Nanobody substitutions against a GRAM domain protein from Kurthia

Target sequence: MENTTSISTHLHAFLNKNERVQVQLVGNFAYVHAETKGTLFATNERICFYAHDDSAFLTFDYYEIDAVILHPDEVIFYNQGERHILSDIEQGNVEEFNQFVIDRMQIKS

Starting nanobody sequence: QVQLQESGGGLVQAGGSLKLSCTASGLTFSTYNMGWFRQIARKKREFVASILAIGGKTNYLDSVKGRFIISRDDAKNTLYLQMNSLKPEDTAVYYCAALPGRNWFRGDEFYDYWGQGTQVTVSS

Predicted starting complex, target first:
């Protein structure tokens, strides 16, 4: 079982003032040459990924997201032409996450 | 041409302090996440500390947390590492490194630019 206090502490280190996590998922995120377990957050400002081994913190502004591809078991989105996938999701609701992101993308313009 | 130049290394007794500096040229310093790495001969470089370009948030290797303080002065294009309560196991060559973009990574393979290194030796 994951310690929410630990995630909240690390999240504070990377979040902007008044930035709040609204929805999150735990799973495997592919980036560069690796896959790593972590938490994918949607905040009031952006999508973030925090690797649980403290190896990475990635950020994706809603304005820069090109597309969200609906999938029942994975989160798939494109950012500046690059495809990003969160797979093997252990916690969180994929549909809720996708809906939140899509809603935020619609107000970016 | 991007250049990073470390200074401030030297010999110090255990329990002592040193302050490292890294001056940068040829890049827009304020847009880079900056980091310190260290290396003992024939070993892989080890992450020590980083400071983000936006917001100035810091990360530390667990073994130095509370003893080392990373900081930056964007007006002077300079990165600092204040090293307190030094231990013999802190002996290493310390490197300044620059990571472009808004993403942060612990791995040295993601850093584009590197200094030449400055030796820190902590005697017992």
């Amino acid at each position: 079982m994951e310690n929410t206090t630990s995630i909240s502490t690390h999240l504070h280190a990377f979040l902007n003032k008044n930035e709040r996590v609204q929805v999150q998922l735990v799973g495997n995120f592919a980036y560069v040459h690796a896959e790593t377990k972590g938490t994918l957050f949607a905040t009031n400002e952006r999508i973030c990924f925090y690797a649980h081994d403290d190896s990475a913190f990635l950020t994706f502004d809603y304005y820069e997201i090109d597309a969200v591809i609906l999938h029942p078991d994975e989160v798939i989105f494109y950012n500046q032409g690059e495809r990003h996938i969160l797979s093997d999701i252990e916690q969180g609701n994929v549909e809720e996450f996708n809906q939140f992101v899509i809603d935020r993308m619609q107000i970016k313009s | 041409q991007v250049q990073l130049q470390e200074s401030g290394g030297g010999l110090v007794q255990a329990g002592g302090s040193l302050k490292l500096s890294c001056t940068a040229s040829g890049l827009t310093f304020s847009t880079y996440n900056m980091g310190w790495f260290r290396q003992i001969a024939r070993k892989k470089r080890e992450f020590v500390a980083s400071i983000l370009a936006i917001g100035g948030k810091t990360n530390y290797l667990d073994s130095v947390k509370g003893r080392f303080i990373i900081s930056r002065d964007d007006a002077k294009n300079t990165l600092y590492l204040q090293m307190n309560s030094l231990k013999p196991e802190d002996t290493a060559v310390y490197y300044c490194a620059a990571l472009p973009g808004r993403n942060w990574f612990r791995g040295d393979e993601f850093y584009d630019y590197w200094g030449q290194g400055t030796q820190v030796t902590v005697s017992s």

The site on the GRAM domain protein combined strand residues, including Tyr31 and Ala56 to Thr59, with helical Phe14 and nearby loops. The nanobody initially met it mainly through CDR3. Numbering is sequential along each chain, and residues are the binder's unless assigned to the target. All structures and outcomes were computed predictions, not laboratory measurements.

The first candidate put arginine in place of Ile54, a CDR2 residue with no steady target contact. Binding was evaluated, and the substitution was predicted to help. Arg54 lay near the target's like-charged Arg46, which did not explain the gain. This became the working design.

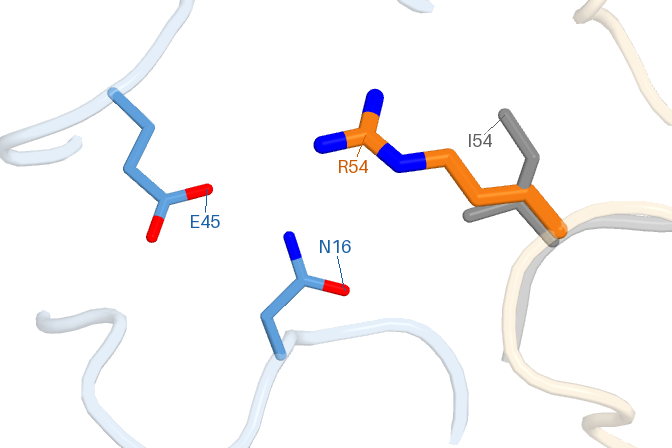
Arginine (orange) in place of Ile54 (gray), with the target's Asn16 and Glu45 (blue). In every panel, a dashed line is a polar contact in that particular model; the description keeps to bonds found in a majority of the models.

Next came serine in place of Gly55, also in CDR2 and without a lasting contact. Against the working design, predicted affinity fell sharply. Serine hydrogen-bonded to the backbone of target Ala13, but Lys57 lost its bond to the backbone of target Leu15, and Asn59 and Trp104 lost packing. Those losses probably outweighed the new bond, and glycine stayed.

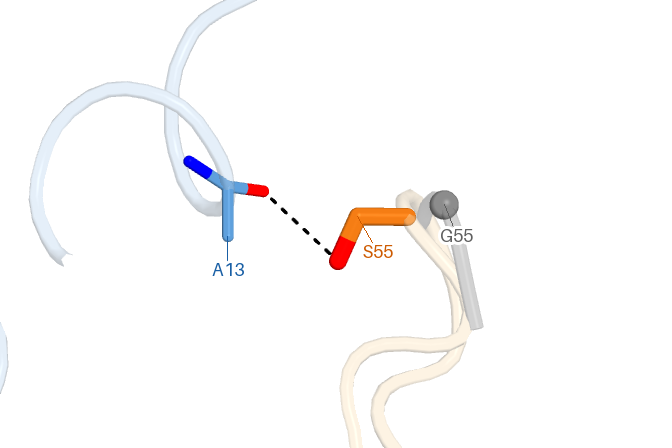
Serine in place of Gly55 beside target Ala13, with the old binder laid onto the new pose.

In CDR3, lysine was tried in place of Arg102, which packed on target Thr59 and formed salt bridges with target Asp61 and Glu64. This helped modelled binding and was kept. Lysine preserved those contacts, while Lys57 gained packing on target Phe14. The slimmer cation may have let the loops settle better while still matching the acidic pair.

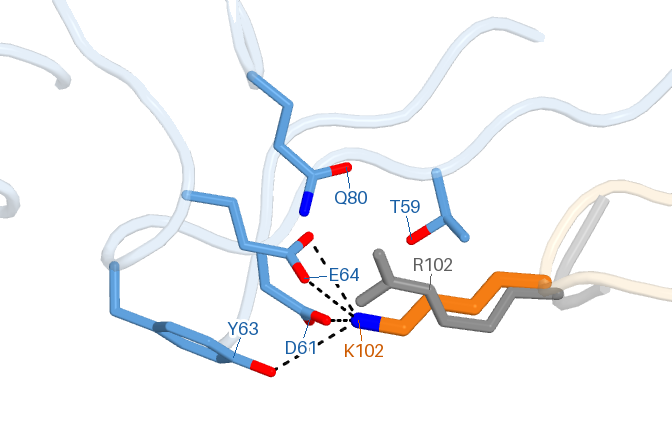
Lysine in place of Arg102, with target Thr59, Asp61, Tyr63 and Glu64.

Serine in place of Gly55, which still lacked a steady contact, was then tested on this background. The predicted change in binding was a decrease. Serine only grazed target Asn16, and Lys57 lost its hold on target Phe14 and Leu15, suggesting that positions 55 and 57 interfered with each other. The candidate was dropped.

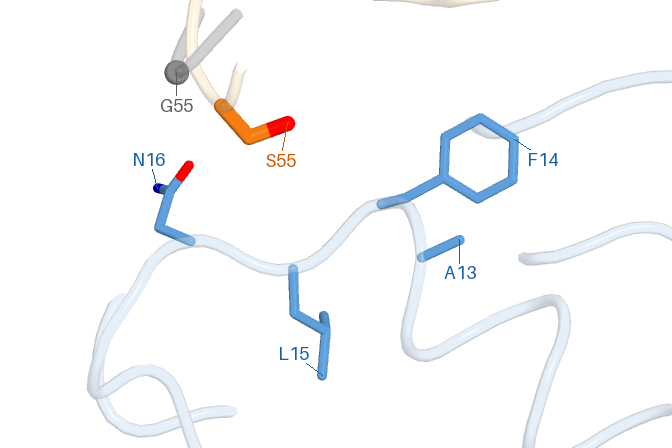
Serine in place of Gly55, with target Ala13 to Asn16.

Another candidate paired serine in place of the noncontacting Gly55 with aspartate in place of Asn103, which lay against target Leu58 and hydrogen-bonded to the backbone of target Thr59. Predicted binding suffered, and neither was kept. Aspartate retained both contacts and serine bonded to target Ala13, but Lys57 again lost its backbone bond. Since serine alone had also fared worse, aspartate could not be blamed.

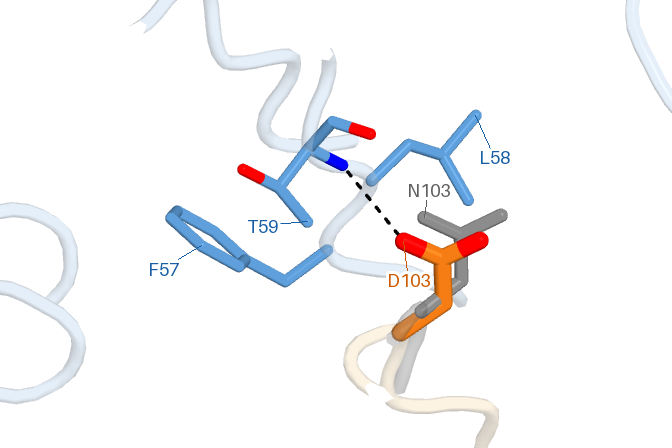
Aspartate in place of Asn103, with target Phe57, Leu58 and Thr59.

Phenylalanine was tried in place of Leu52, a CDR2 residue resting on target Phe14. The computed effect on binding was strongly negative, so leucine stayed. The new ring still packed on target Phe14, leaving no lost contact to explain the drop, though its rigid bulk may have fitted poorly.

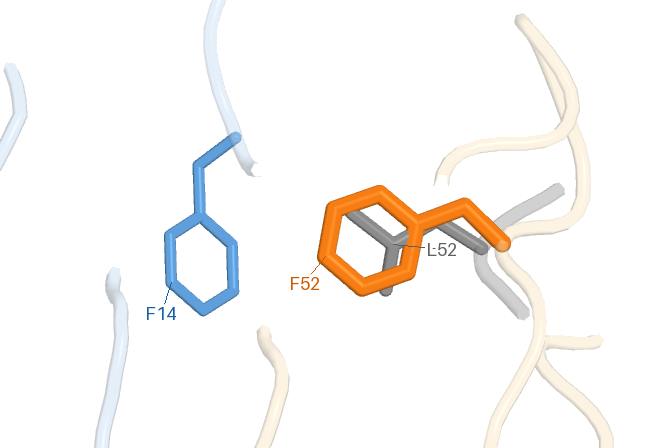
Phenylalanine in place of Leu52, with target Phe14.

Tyrosine in place of Leu52 altered the same contact with target Phe14. On evaluation, it hurt predicted binding and was set aside. Tyrosine merely brushed the target's Phe14, Arg46, Phe57 and Thr59. Both aromatic results suggested that this spot suited a smaller aliphatic side chain.

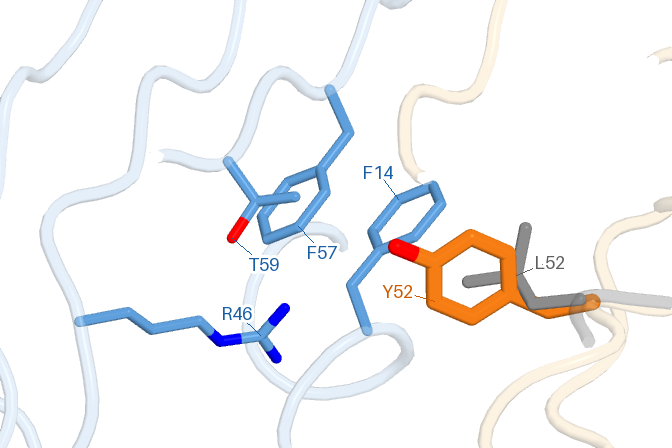
Tyrosine in place of Leu52, with target Phe14, Arg46, Phe57 and Thr59.

The next candidate had leucine in place of Phe29, which sat in CDR1 without steady target contact, and tyrosine in place of Phe105, which packed on target Tyr31, Ala56 and Leu58. Predicted affinity rose above that of the working design, and both were carried forward. Tyrosine kept a ring on this largely hydrophobic patch, and leucine made no steady contact. The unchanged contacts neither explained the gain nor singled out either substitution.

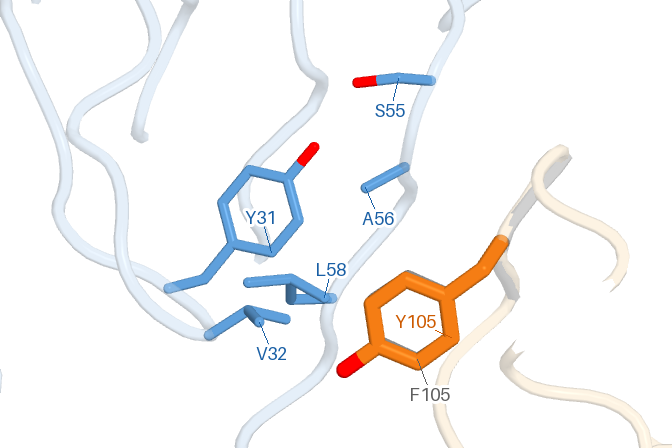
Tyrosine in place of Phe105, with target Tyr31, Val32, Ser55, Ala56 and Leu58.

Serine in place of Gly55, which now skimmed target Asn16, was combined with proline in place of Gly101, a CDR3 residue with no stable contact. The pair hurt modelled binding badly and was discarded. Neither new residue held the target, while Lys102 traded packing on target Thr59 for hydrogen bonds and Asn103 added another to that residue. Removing two flexible glycines may have strained the loops.

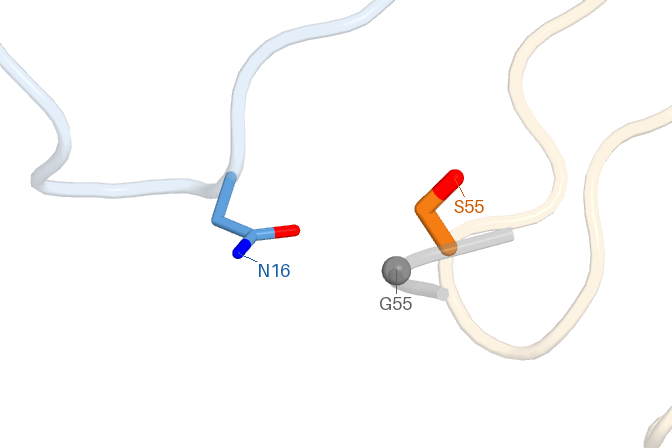
Serine in place of Gly55, with target Asn16.

Aspartate was then put in place of Gly107, another CDR3 residue without a steady contact. The prediction showed essentially no change in binding, and the working design stood. Aspartate found no partner, and Trp104 lost its packing on target Asp54, apparently at little cost.

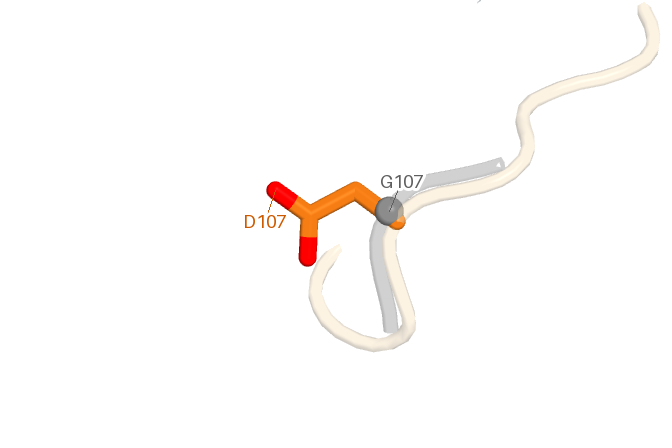
Aspartate in place of Gly107, with no target residue close enough to draw.

One candidate carried methionine in place of Tyr105 and tyrosine in place of Arg106. Tyr105 had covered target Tyr31, Ala56 and Leu58, while Arg106 had formed a salt bridge with target Asp54 and hydrogen bonds to the backbone of target Asp54 and Ser55. Predicted binding suffered greatly, and the pair was rejected. The complex could not be placed reliably, perhaps because a packing ring and a charge pair were removed together.

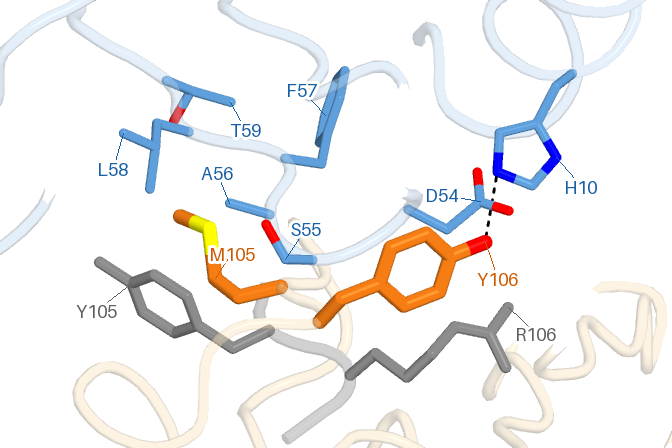
Methionine in place of Tyr105 and tyrosine in place of Arg106, with target Asp54 to Thr59.

Another combined isoleucine in place of Asn103, leucine in place of Trp104 and tryptophan in place of Phe110. Asn103 had contacted target Leu58 and Thr59, and Phe110 target Val32. Trp104 had packed on target Phe14, Asp54, Ala56 and Phe57, pairing backbones with the last. The expected effect on binding was severely negative, and none was kept. No dependable pose emerged. Losing the broad indole ring was a plausible cause, but it was not tested alone.

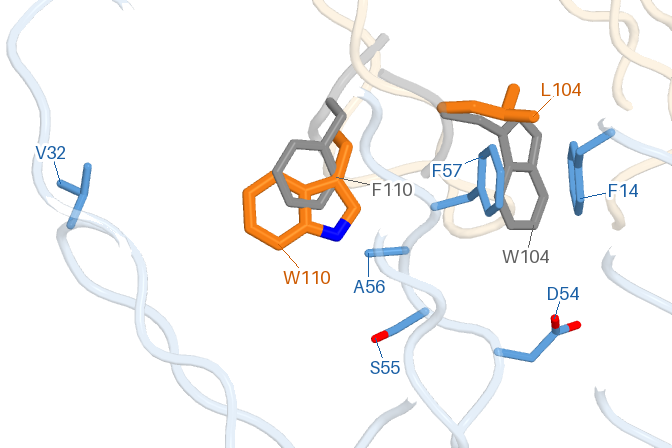
Leucine in place of Trp104 and tryptophan in place of Phe110, with target Phe14, Val32, Ala56 and Phe57.

Next came tyrosine in place of Arg54, alanine in place of Gly55 and lysine in place of Arg106. By now Arg54 formed salt bridges with target Glu45 and Asp61 and packed on target Arg46. Gly55 grazed target Asn16, and Arg106 held target Asp54 and Ser55. The set was predicted to hurt binding heavily and was dropped. Tyrosine made no steady contact, and alanine changed little. Lysine kept the backbone bond to target Ser55 but lost the salt bridge and backbone bond to target Asp54. The missing charge pairs probably contributed.

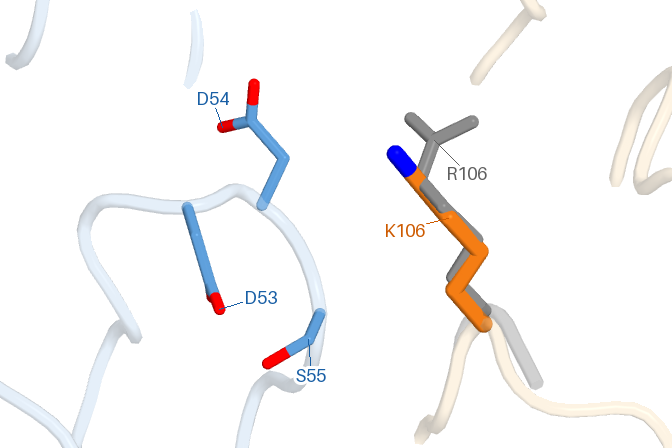
Lysine in place of Arg106, with target Asp53, Asp54 and Ser55.

A CDR2 candidate had serine in place of Gly55, glycine in place of Lys57 and tyrosine in place of Asn59. Gly55 had brushed target Asn16, Lys57 had lain along target Ala13 to Asn16 with its backbone bond to Leu15, and Asn59 had touched target Phe14. Predicted affinity rose over the baseline, and this became the working design. Serine bonded to the backbone of target Ala13 and, like tyrosine, packed on target Phe14. Gly57 only skimmed target Ala13, against which Leu52 now packed, while Trp104 and Arg106 loosened from target Asp54. Removing the lysine may have let serine fit, although no substitution could be credited individually.

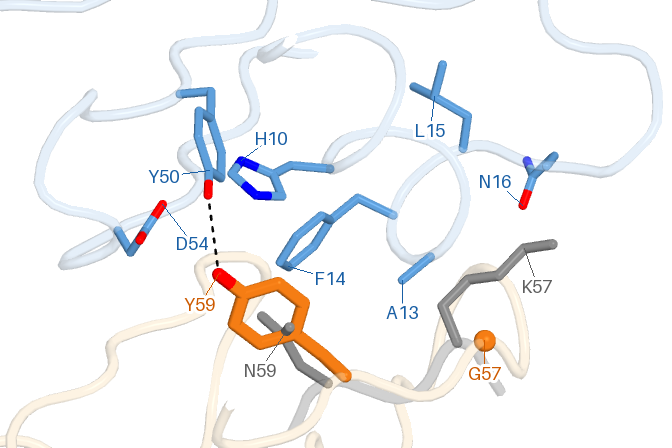
Glycine in place of Lys57 and tyrosine in place of Asn59, with target His10 and Ala13 to Asn16.

Proline in place of Ser55, isoleucine in place of Thr58 and proline in place of Arg106 were tried together. Ser55 had held target Ala13 and Phe14, Thr58 had grazed target Ala13, and Arg106 had paired backbones with target Ser55. Modelled binding was much worse, and the candidate was discarded. Its pose was uncertain. Proline has neither a hydroxyl nor a backbone amide hydrogen, so hydrogen bonds may have been lost in both loops.

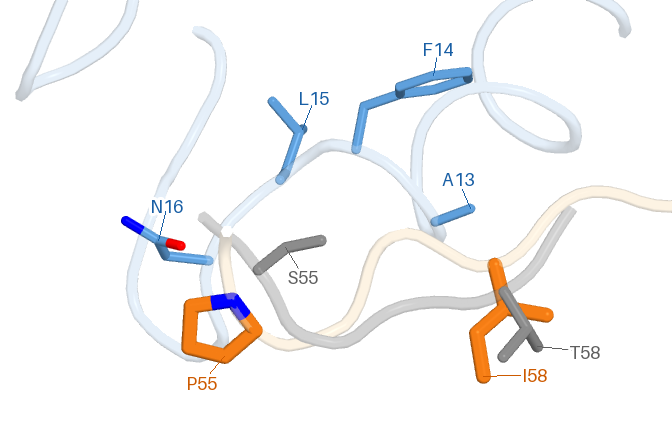
Proline in place of Ser55 and isoleucine in place of Thr58, laid onto the earlier design's pose, with target Ala13 to Asn16.

Lysine was tried in place of Arg54, which bridged target Glu45 and Asp61 and lay against target Arg46. Predicted binding decreased, so arginine stayed. Lysine packed on target Asn16 with neither salt bridge, and Leu52 and Ser55 lost packing. Arginine's broad guanidinium group probably spanned the acids in a way lysine could not.

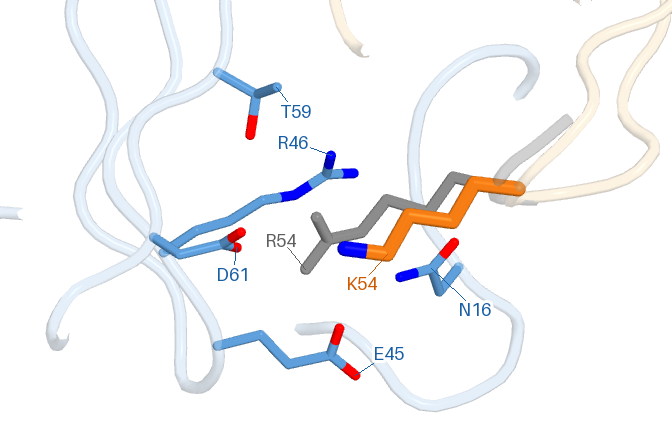
Lysine in place of Arg54, with target Asn16, Glu45, Arg46, Thr59 and Asp61.

The best design overall carried Leu29, Arg54, Ser55, Gly57, Tyr59, Lys102 and Tyr105. It had a confidently modelled interface and was predicted to bind far better than the start.

Final sequence: QVQLQESGGGLVQAGGSLKLSCTASGLTLSTYNMGWFRQIARKKREFVASILARSGGTYYLDSVKGRFIISRDDAKNTLYLQMNSLKPEDTAVYYCAALPGKNWYRGDEFYDYWGQGTQVTVSS

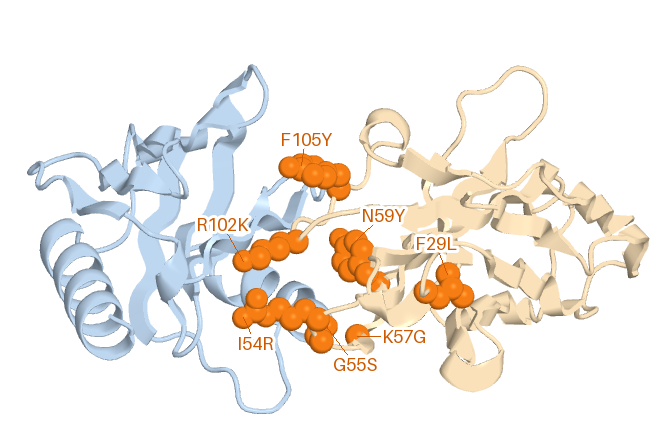
The final complex, with the target pale blue, the binder pale orange and side chains differing from the start as orange spheres.

The predictions favored a CDR3 that paired backbones with the target's strand through positions 104 and 106, with Asn103 bonded to target Thr59 and aromatic side chains at 104, 105 and 110 covering hydrophobic surface. The target's acids favored specific cations: arginine at 54 for Glu45 and Asp61, and lysine at 102 for Asp61 and Glu64. Target Phe14 was best met by Leu52, Ser55, Tyr59 and Trp104, with serine at 55 favored only alongside Gly57 and Tyr59. The predictions weighed against aromatic rings at 52, lysine at 54, the combinations that introduced proline, and those that replaced Trp104, Tyr105 or Arg106.